Shaping an antibody against an ACT domain protein

The target was an ACT domain-containing protein from Candidatus Thermoplasmatota, and the binder was an antibody Fv, made of the variable domains of a heavy chain (HC) and a light chain (LC). Every structure and every change in binding described here was computed, with nothing measured at the bench.

Target sequence: METYIDVFLNVDGEKASIIFNKLSEMGLKYHIGKYDFIFDWKRIVSIKEELTFIDKIQEKLKGTGVILKFTTIR

Starting design: VH: EVQLVESGGGLVQPGGSLRLSCAASGFTLGNVYVHWVRQAPGKGLEWVAYILINFEIMSYADSVKGRFTISADTSKNTAYLQMNSLRAEDTAVYYCAREEWNGKDDYFYWGQGTLVTVSS VL: DIQMTQSPSSLSASVGDRVTITCRASQSIDDDVAWYQQKPGKAPKLLIYSADNLKSGVPSRFSGSRSGTDFTLTISSLQPEDFATYYCQQLLISDGTFGQGTKVEIK

Predicted starting complex, target first:
């Protein structure tokens, strides 16, 4: 399973470089193409595990003003 | 060089507790799966638990749920297995393992193991 | 919920023999299979990853193959140092299920 992430920056929010660094520190890979980041689970995971993953990313990025779109492909 | 070193094994009575440590060097634990796998004397390999450390996502084998807790301390680059309510059938060599990706494969990179003996 | 059924559980062979060990997955797992060698008192050592890729430093007499849900480890010419227990592992679903192992004894 892979989870793809699109980053939508707020011009009044945190700098793009800082947000991208925070996501990279969590182990997300910058993806060249349609999406900004990819996380490869290397396994099939439950919706509960996917939501925990999203919650941790939200905690990391709290206060930055960024909007994220998550797309999981099995 | 990548290394995983387990420690904290020993003799413990049934119902007792023990904490195993898995110290990593040559890589950072944060964005990988870390597993515990055990092997009872003369038996095969049995998966116990994993942690995906950066996301605090943990999974446990049914045989250990409610008794064992996997955790990590990223400042020490170390993973842990807290084992409570130990039983004779928990007697095994406990390995920690990193689930490794090298661009085209998945496999476990193993530590040397630490022996846990649960006996009266 | 993937089971890995490994066969045989043990075998005896002479130096120079061709040895074949098989794992069957209970459902499709693509090429997400690893093969390990374990000698007494030691941790498992990776031989083959992604079903048929030889790990660097492993002798070329070891090879892996896949046919559907059947995975095979082959030792083309058994050497004295190859006596060990061999395990397959699936890596598709969460817990990384192992086969029960195959003990290879050299006569």
């Amino acid at each position: 399973m892979e989870t793809y992430i699109d980053v939508f920056l707020n011009v009044d929010g945190e700098k793009a470089s800082i947000i991208f660094n925070k996501l990279s520190e969590m182990g997300l890979k910058y993806h060249i193409g349609k999406y900004d980041f990819i996380f490869d689970w290397k396994r099939i995971v439950s919706i509960k595990e996917e939501l925990t993953f999203i919650d941790k990313i939200q905690e990391k990025l709290k206060g930055t003003g960024v909007i994220l779109k998550f797309t999981t492909i099995r | 060089e990548v290394q995983l070193v387990e420690s904290g094994g020993g003799l413990v009575q049934p119902g007792g507790s023990l904490r195993l440590s898995c110290a990593a060097s040559g890589f950072t634990l944060g964005n990988v799966y870390v597993h515990w796998v055990r092997q009872a004397p003369g038996k095969g390999l049995e998966w116990v638990a994993y942690i995906l450390i950066n996301f605090e996502i943990m999974s446990y084998a049914d045989s250990v749920k409610g008794r064992f807790t996997i955790s990590a301390d990223t400042s020490k680059n170390t993973a842990y297995l807290q084992m409570n309510s130990l039983r004779a059938e928990d007697t095994a060599v406990y390995y920690c393992a990193r689930e490794e990706w090298n661009g085209k494969d998945d496999y476990f990179y193993w530590g040397q193991g630490t022996l846990v003996t649960v006996s009266s | 919920d993937i089971q890995m059924t490994q066969s045989p559980s043990s075998l005896s062979a002479s130096v120079g023999d061709r040895v074949t060990i098989t794992c069957r997955a209970s459902q499709s797992i693509d090429d997400d299979v690893a093969w390990y060698q374990q000698k007494p008192g030691k941790a498992p050592k990776l031989l083959i990853y992604s079903a048929d890729n030889l790990k660097s430093g492993v002798p070329s007499r070891f090879s892996g193959s896949r046919s559907g849900t059947d995975f095979t480890l082959t030792i083309s010419s058994l050497q004295p140092e190859d006596f060990a227990t061999y395990y397959c592992q699936q890596l598709l679903i969460s817990d990384g299920t192992f086969g029960q192992g195959t003990k290879v004894e050299i006569k």

Numbering runs sequentially along each chain and follows no antibody scheme. Binder residues are labelled HC or LC.

The starting design laid its second heavy-chain binding loop, CDR-H2, against a largely hydrophobic surface. HC Phe55 sat among target Met26, Phe39, Phe53, Lys56 and Ile57, while HC Ile57 rested against target Trp41, Glu49, Thr52 and Phe53. HC Leu52 touched target Phe39, and HC Glu56 formed a salt bridge with target Lys56.

Nearby, several loops converged on target Arg43. HC Tyr33, HC Tyr50 and LC Ser94 surrounded it, and HC Glu99 paired with its charge. HC Trp101 lay against target Lys42, and LC Leu92 and Ile93 met target Ile44. Each variant was built on the best design so far and compared with it.

1. The swap HC I57L, in CDR-H2, made predicted affinity much lower. Isoleucine had fitted against target Trp41, Glu49, Thr52 and Phe53, but with leucine the antibody could not be placed reliably. The two are equally large and differ in where they branch, which suggests that shape mattered here.

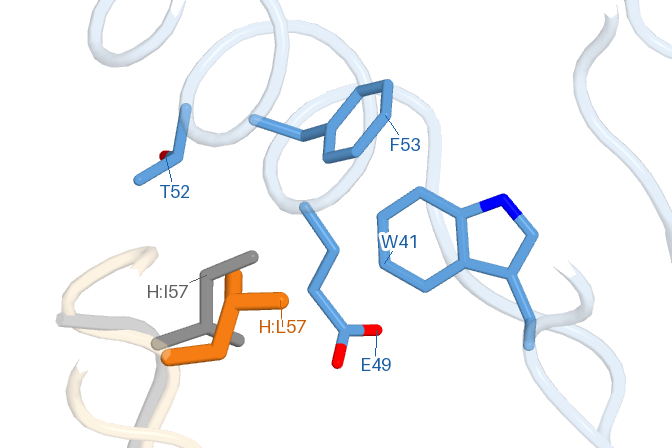
HC I57L beside target Trp41, Glu49, Thr52 and Phe53, with the old side chain in gray, the new one in orange and target residues in blue. The close-ups each come from a single predicted structure, whose polar contacts are dashed; only those that persist from model to model count as bonds in the text.

2. Combining HC L52I with HC I57A gave a far poorer predicted binder. The original side chains had covered target Phe39 and the patch around target Trp41 and Phe53, and the new complex was too uncertain to interpret. Alanine may have left that patch unfilled, but neither swap could be blamed separately.

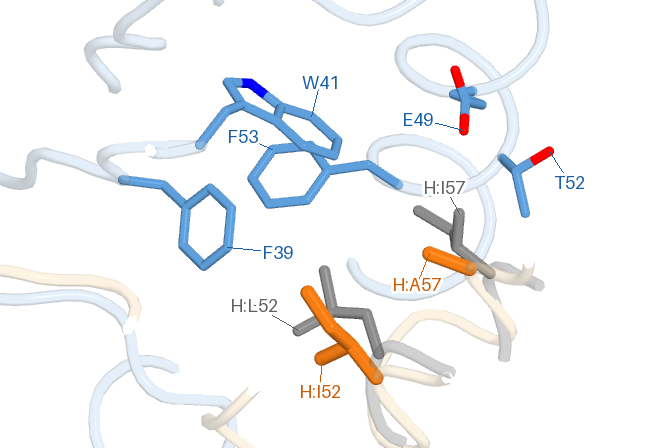
HC L52I and I57A laid onto the earlier design's pose, with target Phe39, Trp41, Glu49, Thr52 and Phe53.

3. With HC F55Y, also in CDR-H2, predicted affinity was lower. Phenylalanine had nestled among target Met26, Phe39, Phe53 and their neighbors, whereas tyrosine yielded no dependable arrangement. Its extra hydroxyl needs room and a hydrogen-bond partner, and this greasy site may have offered neither.

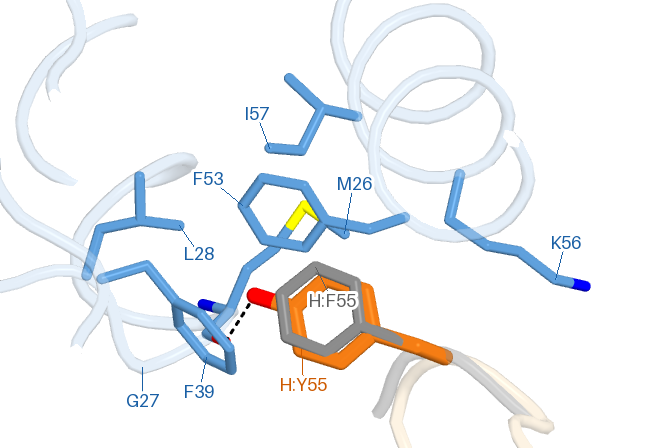
HC F55Y among target Met26, Leu28, Phe39, Phe53, Lys56 and Ile57.

4. LC L92T, in CDR-L3, left predicted affinity about the same. Leucine had shared a backbone-to-backbone hydrogen bond with target Ile44, while threonine only grazed target Lys42. The leucine apparently contributed little, and the swap was not kept.

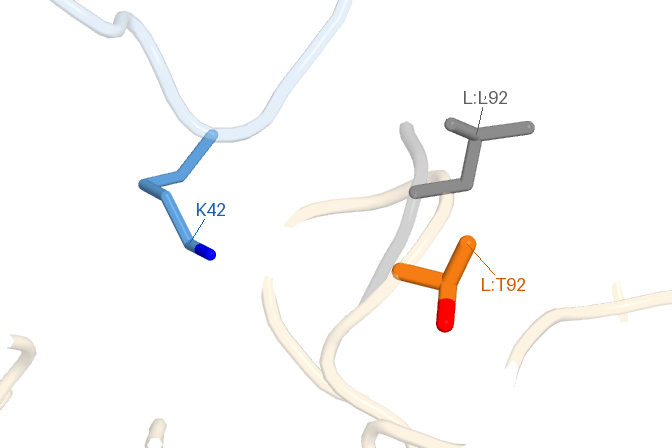
LC L92T with target Lys42.

5. HC I57E produced a much poorer predicted binder. The isoleucine that had rested on target Trp41 and Phe53 was gone, and no convincing complex emerged. A carboxylate is costly to bury against aromatic rings, and target Glu49 would probably have repelled it as well.

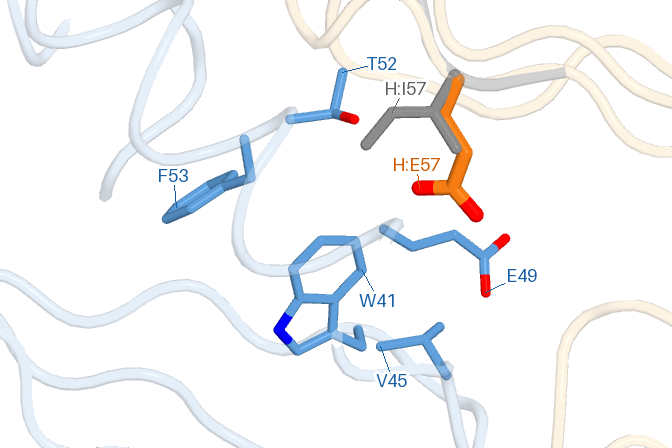
HC I57E laid onto the earlier design's pose, with target Trp41, Val45, Glu49, Thr52 and Phe53.

6. After HC G103T, in CDR-H3, predicted affinity was higher, making this the best design so far. The contacts did not explain why: neither residue touched the target consistently, and LC Ser94 lost its backbone hydrogen bond to target Arg43. Threonine permits fewer backbone conformations than glycine, so it may have steadied the loop.

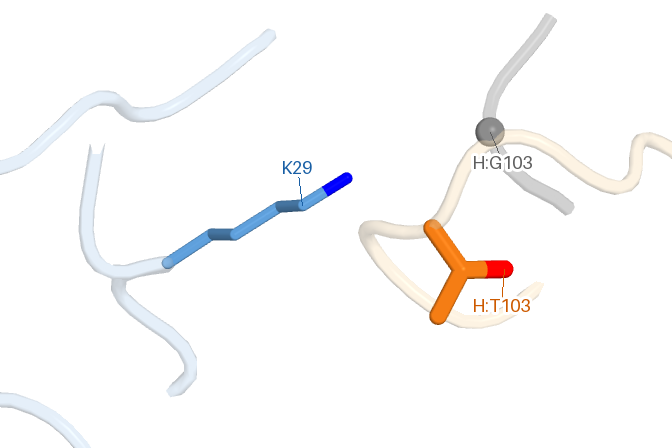
HC G103T with target Lys29, the old binder laid onto the new pose.

7. HC I57V made no appreciable difference to predicted affinity and was set aside. Valine reached target Trp41, Glu49, Thr52 and Phe53 just as isoleucine had, while HC Leu52 picked up target Trp41 and HC Phe55 picked up target Leu28. Valine and isoleucine both branch at the beta carbon, next to the backbone. Leucine, alanine and glutamate do not, so that compact hydrophobic shape was probably what the site required.

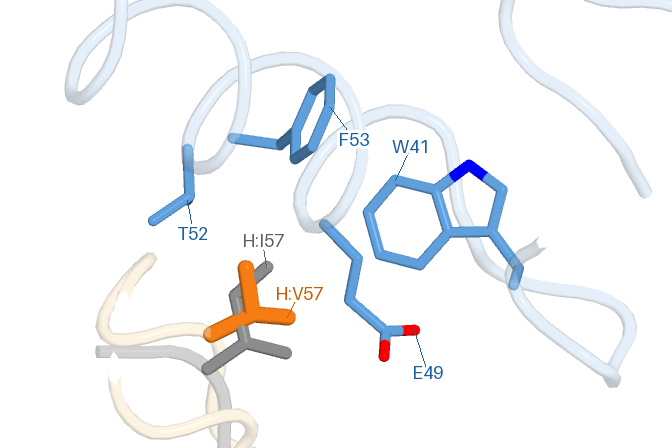
HC I57V with target Trp41, Glu49, Thr52 and Phe53.

8. The CDR-H2 variant HC L52E was a poorer predicted binder. Leucine had leaned on target Phe39, but glutamate found no lasting partner, and a new contact between HC Phe55 and target Leu28 did not compensate. The charged side chain likely preferred water to this aromatic surface.

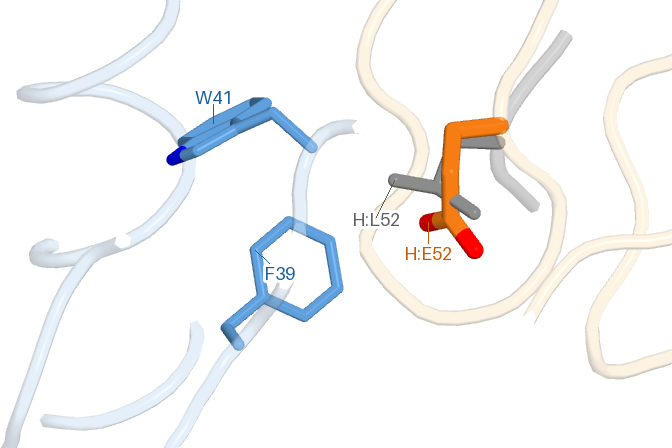
HC L52E with target Phe39 and Trp41.

9. HC Y50D, at the start of CDR-H2, lowered predicted affinity. Tyrosine had lain against target Arg43 and hydrogen-bonded to target Glu49. Aspartate exchanged these for a salt bridge with the arginine, while HC Leu52 gained contact with target Trp41 and LC Ser94 with target Arg43. The charge pair may not have repaid the lost bulk, especially with the acidic target Glu49 nearby.

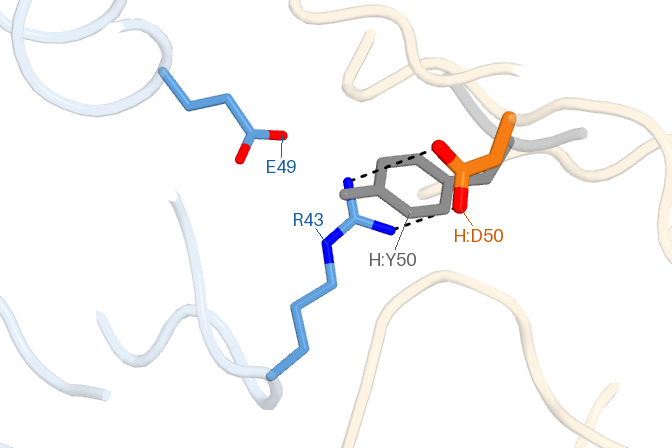
HC Y50D with target Arg43 and Glu49.

10. Predicted affinity was lower with HC T103Y, in CDR-H3. Unlike threonine, tyrosine engaged the target, through a backbone hydrogen bond to its Lys42. HC Asn54 also met target Met26, but HC Tyr50 no longer pressed against target Arg43. The large ring may have shifted the surrounding loops unfavorably, and threonine stayed.

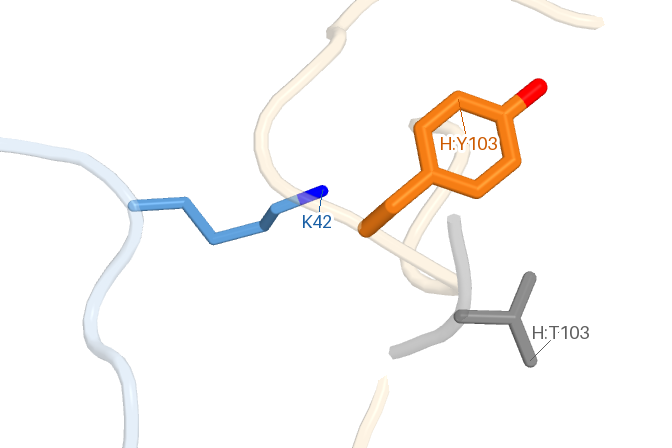
HC T103Y with target Lys42, the old binder laid onto the new pose.

11. HC F55K turned the design into a far poorer predicted binder. Without the ring that had filled the site around target Met26, Phe39 and Phe53, the antibody's position became uncertain. Lysine would have brought a positive charge into a hydrophobic hollow beside target Lys56, a plausible reason for the drop.

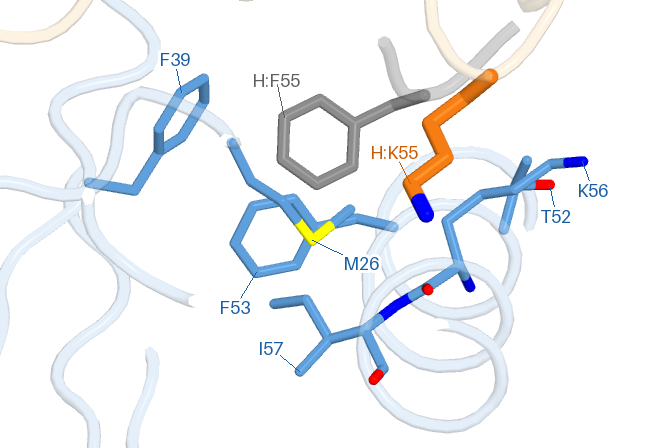
HC F55K laid onto the earlier design's pose, with target Met26, Phe39, Thr52, Phe53, Lys56 and Ile57.

12. HC W101L, in CDR-H3, gave a better predicted binder and was carried forward alongside HC G103T. Although the tryptophan had touched target Lys42 at the start, it had no consistent contact by this stage. Leucine settled against target Phe39. Elsewhere, HC Tyr33 recovered a hydrogen bond to target Arg43, HC Leu52 reached target Trp41, and LC Ile93 returned to target Ile44. The smaller side chain may have let the whole face seat more closely.

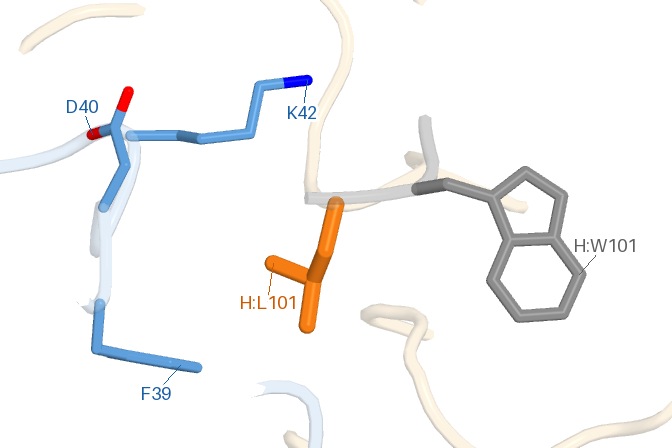
HC W101L with target Phe39, Asp40 and Lys42.

13. With HC F55I, predicted affinity was far lower. Isoleucine still touched target Met26 and Phe53 but gave up target Phe39, Lys56 and Ile57, and LC Ile93 came away from target Ile44. Together with the tyrosine and lysine variants, this suggested that the site needed a broad, flat and wholly nonpolar side chain.

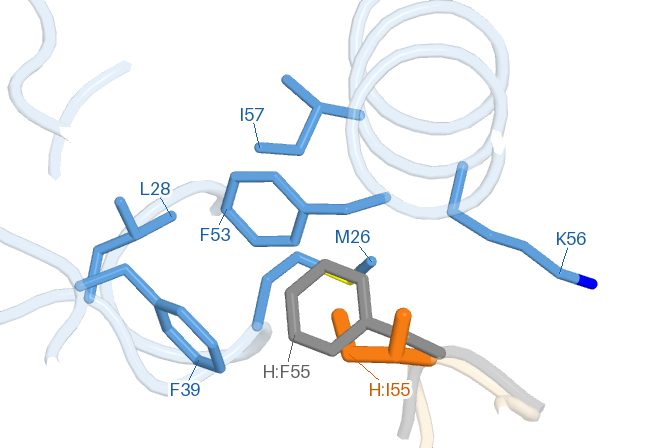
HC F55I with target Met26, Leu28, Phe39, Phe53, Lys56 and Ile57.

14. HC Y50L was a comparable predicted binder and was not adopted. Leucine stayed against target Arg43 but could not make tyrosine's hydrogen bond to target Glu49, and LC Ile93 lost touch with target Ile44. Since aspartate had fared badly here in an earlier design, bulk against the arginine seemed to matter more than the hydrogen bond.

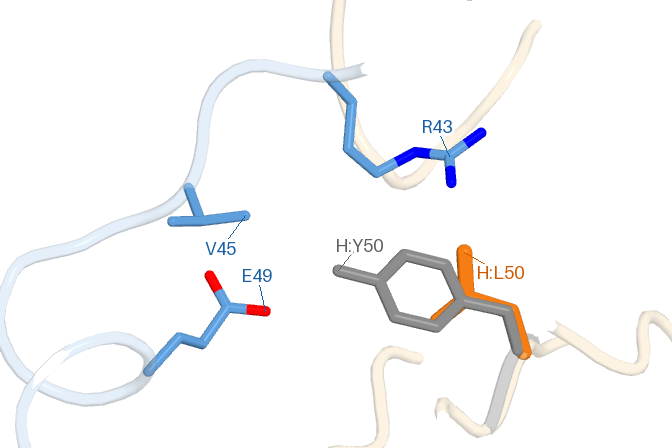
HC Y50L with target Arg43, Val45 and Glu49.

15. Together, HC I57V and LC L92Y gave higher predicted affinity, and both entered the best design so far. Valine preserved isoleucine's contacts. Tyrosine kept the backbone hydrogen bond with target Ile44, while adding packing against that residue and a hydrogen bond to target Arg74. In addition, HC Asn54 bonded to the backbone of target Met26, HC Phe55 reached target Leu28, and LC Ser94 paired backbones with target Ile44. Valine's earlier neutral result made tyrosine the likelier contributor, but tyrosine was never tried alone, so the gain belonged to the pair.

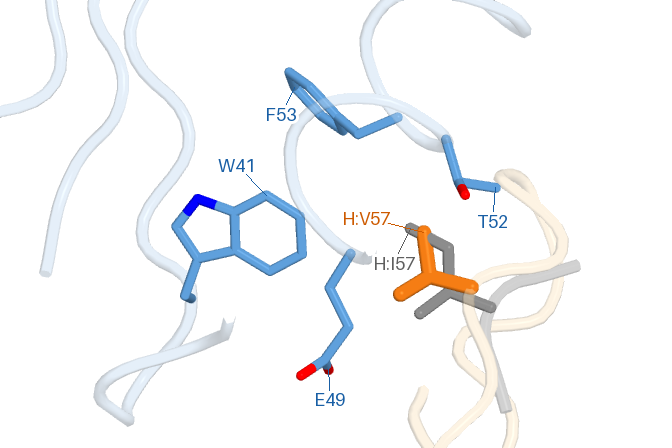
HC I57V with target Trp41, Glu49, Thr52 and Phe53.

16. Pairing HC E99N in CDR-H3 with LC I93T in CDR-L3 made a much poorer predicted binder. The glutamate had by now formed salt bridges with target Lys42 and Arg43, whereas asparagine offered only a hydrogen bond to the arginine. That arginine also lost its hydrogen bond with HC Tyr33 and its packing with HC Tyr50. New backbone hydrogen bonds from HC Thr103 and Asp105 to target Lys42, and a salt bridge from HC Asp106 to target Arg43, did not make up the difference. Either residue at LC position 93 merely brushed the target, so the lost charge was the more plausible cause, though the swaps were not separated.

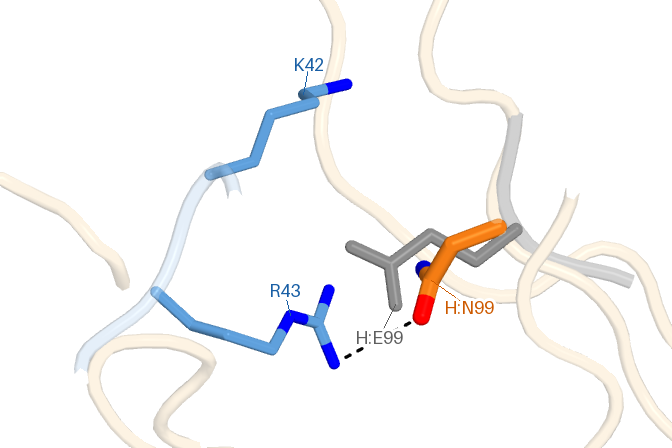
HC E99N with target Lys42 and Arg43.

17. Predicted affinity was essentially unchanged by LC I93K, which was not kept. Like isoleucine, lysine only skimmed target Arg43 and Ile44. HC Thr103 gained a backbone hydrogen bond to target Lys42, while HC Tyr33 lost its bond to target Arg43. Tolerance of such different chemistry suggested a position on the rim of the interface.

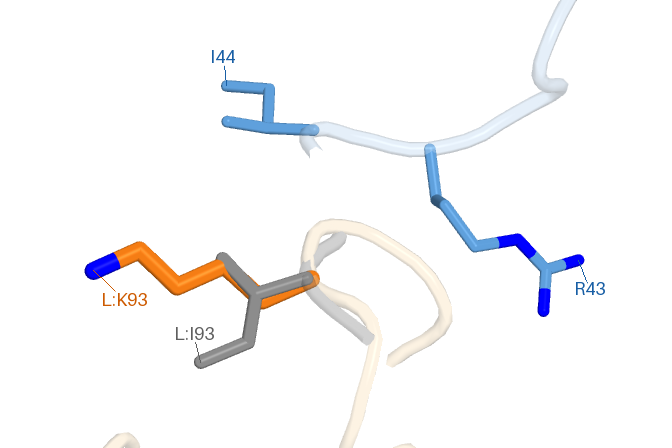
LC I93K with target Arg43 and Ile44.

The best design overall was variant 15, carrying HC I57V, HC W101L, HC G103T and LC L92Y. It was a far better predicted binder than the starting design, and its interface was modelled with confidence.

Final design: VH: EVQLVESGGGLVQPGGSLRLSCAASGFTLGNVYVHWVRQAPGKGLEWVAYILINFEVMSYADSVKGRFTISADTSKNTAYLQMNSLRAEDTAVYYCAREELNTKDDYFYWGQGTLVTVSS VL: DIQMTQSPSSLSASVGDRVTITCRASQSIDDDVAWYQQKPGKAPKLLIYSADNLKSGVPSRFSGSRSGTDFTLTISSLQPEDFATYYCQQLYISDGTFGQGTKVEIK

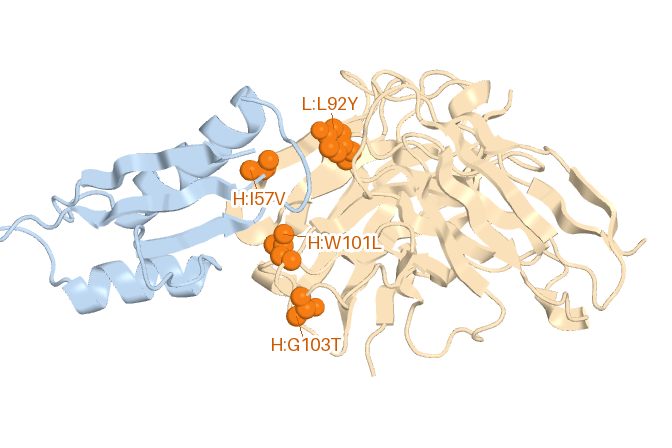
The final complex, with the target in pale blue, the binder in pale orange and the side chains that differ from the start as orange spheres.

Against this target, the predictions favored a closely fitted hydrophobic CDR-H2. That meant phenylalanine at HC 55 for the hollow around target Met26, Phe39 and Phe53, beta-branched isoleucine or valine at HC 57, and a nonpolar residue such as leucine at HC 52. Around target Lys42 and Arg43, they favored keeping glutamate at HC 99 and a bulky tyrosine or leucine at HC 50, supported by HC Tyr33, which was never varied. Leucine suited HC 101 and threonine suited HC 103, while tyrosine at LC 92 did well in the company of HC Val57. The changes to avoid were charges at HC 52, 55 or 57, aspartate at HC 50, large aromatic rings at HC 101 or 103, and seemingly conservative swaps that altered the ring at HC 55 or the branching at HC 57.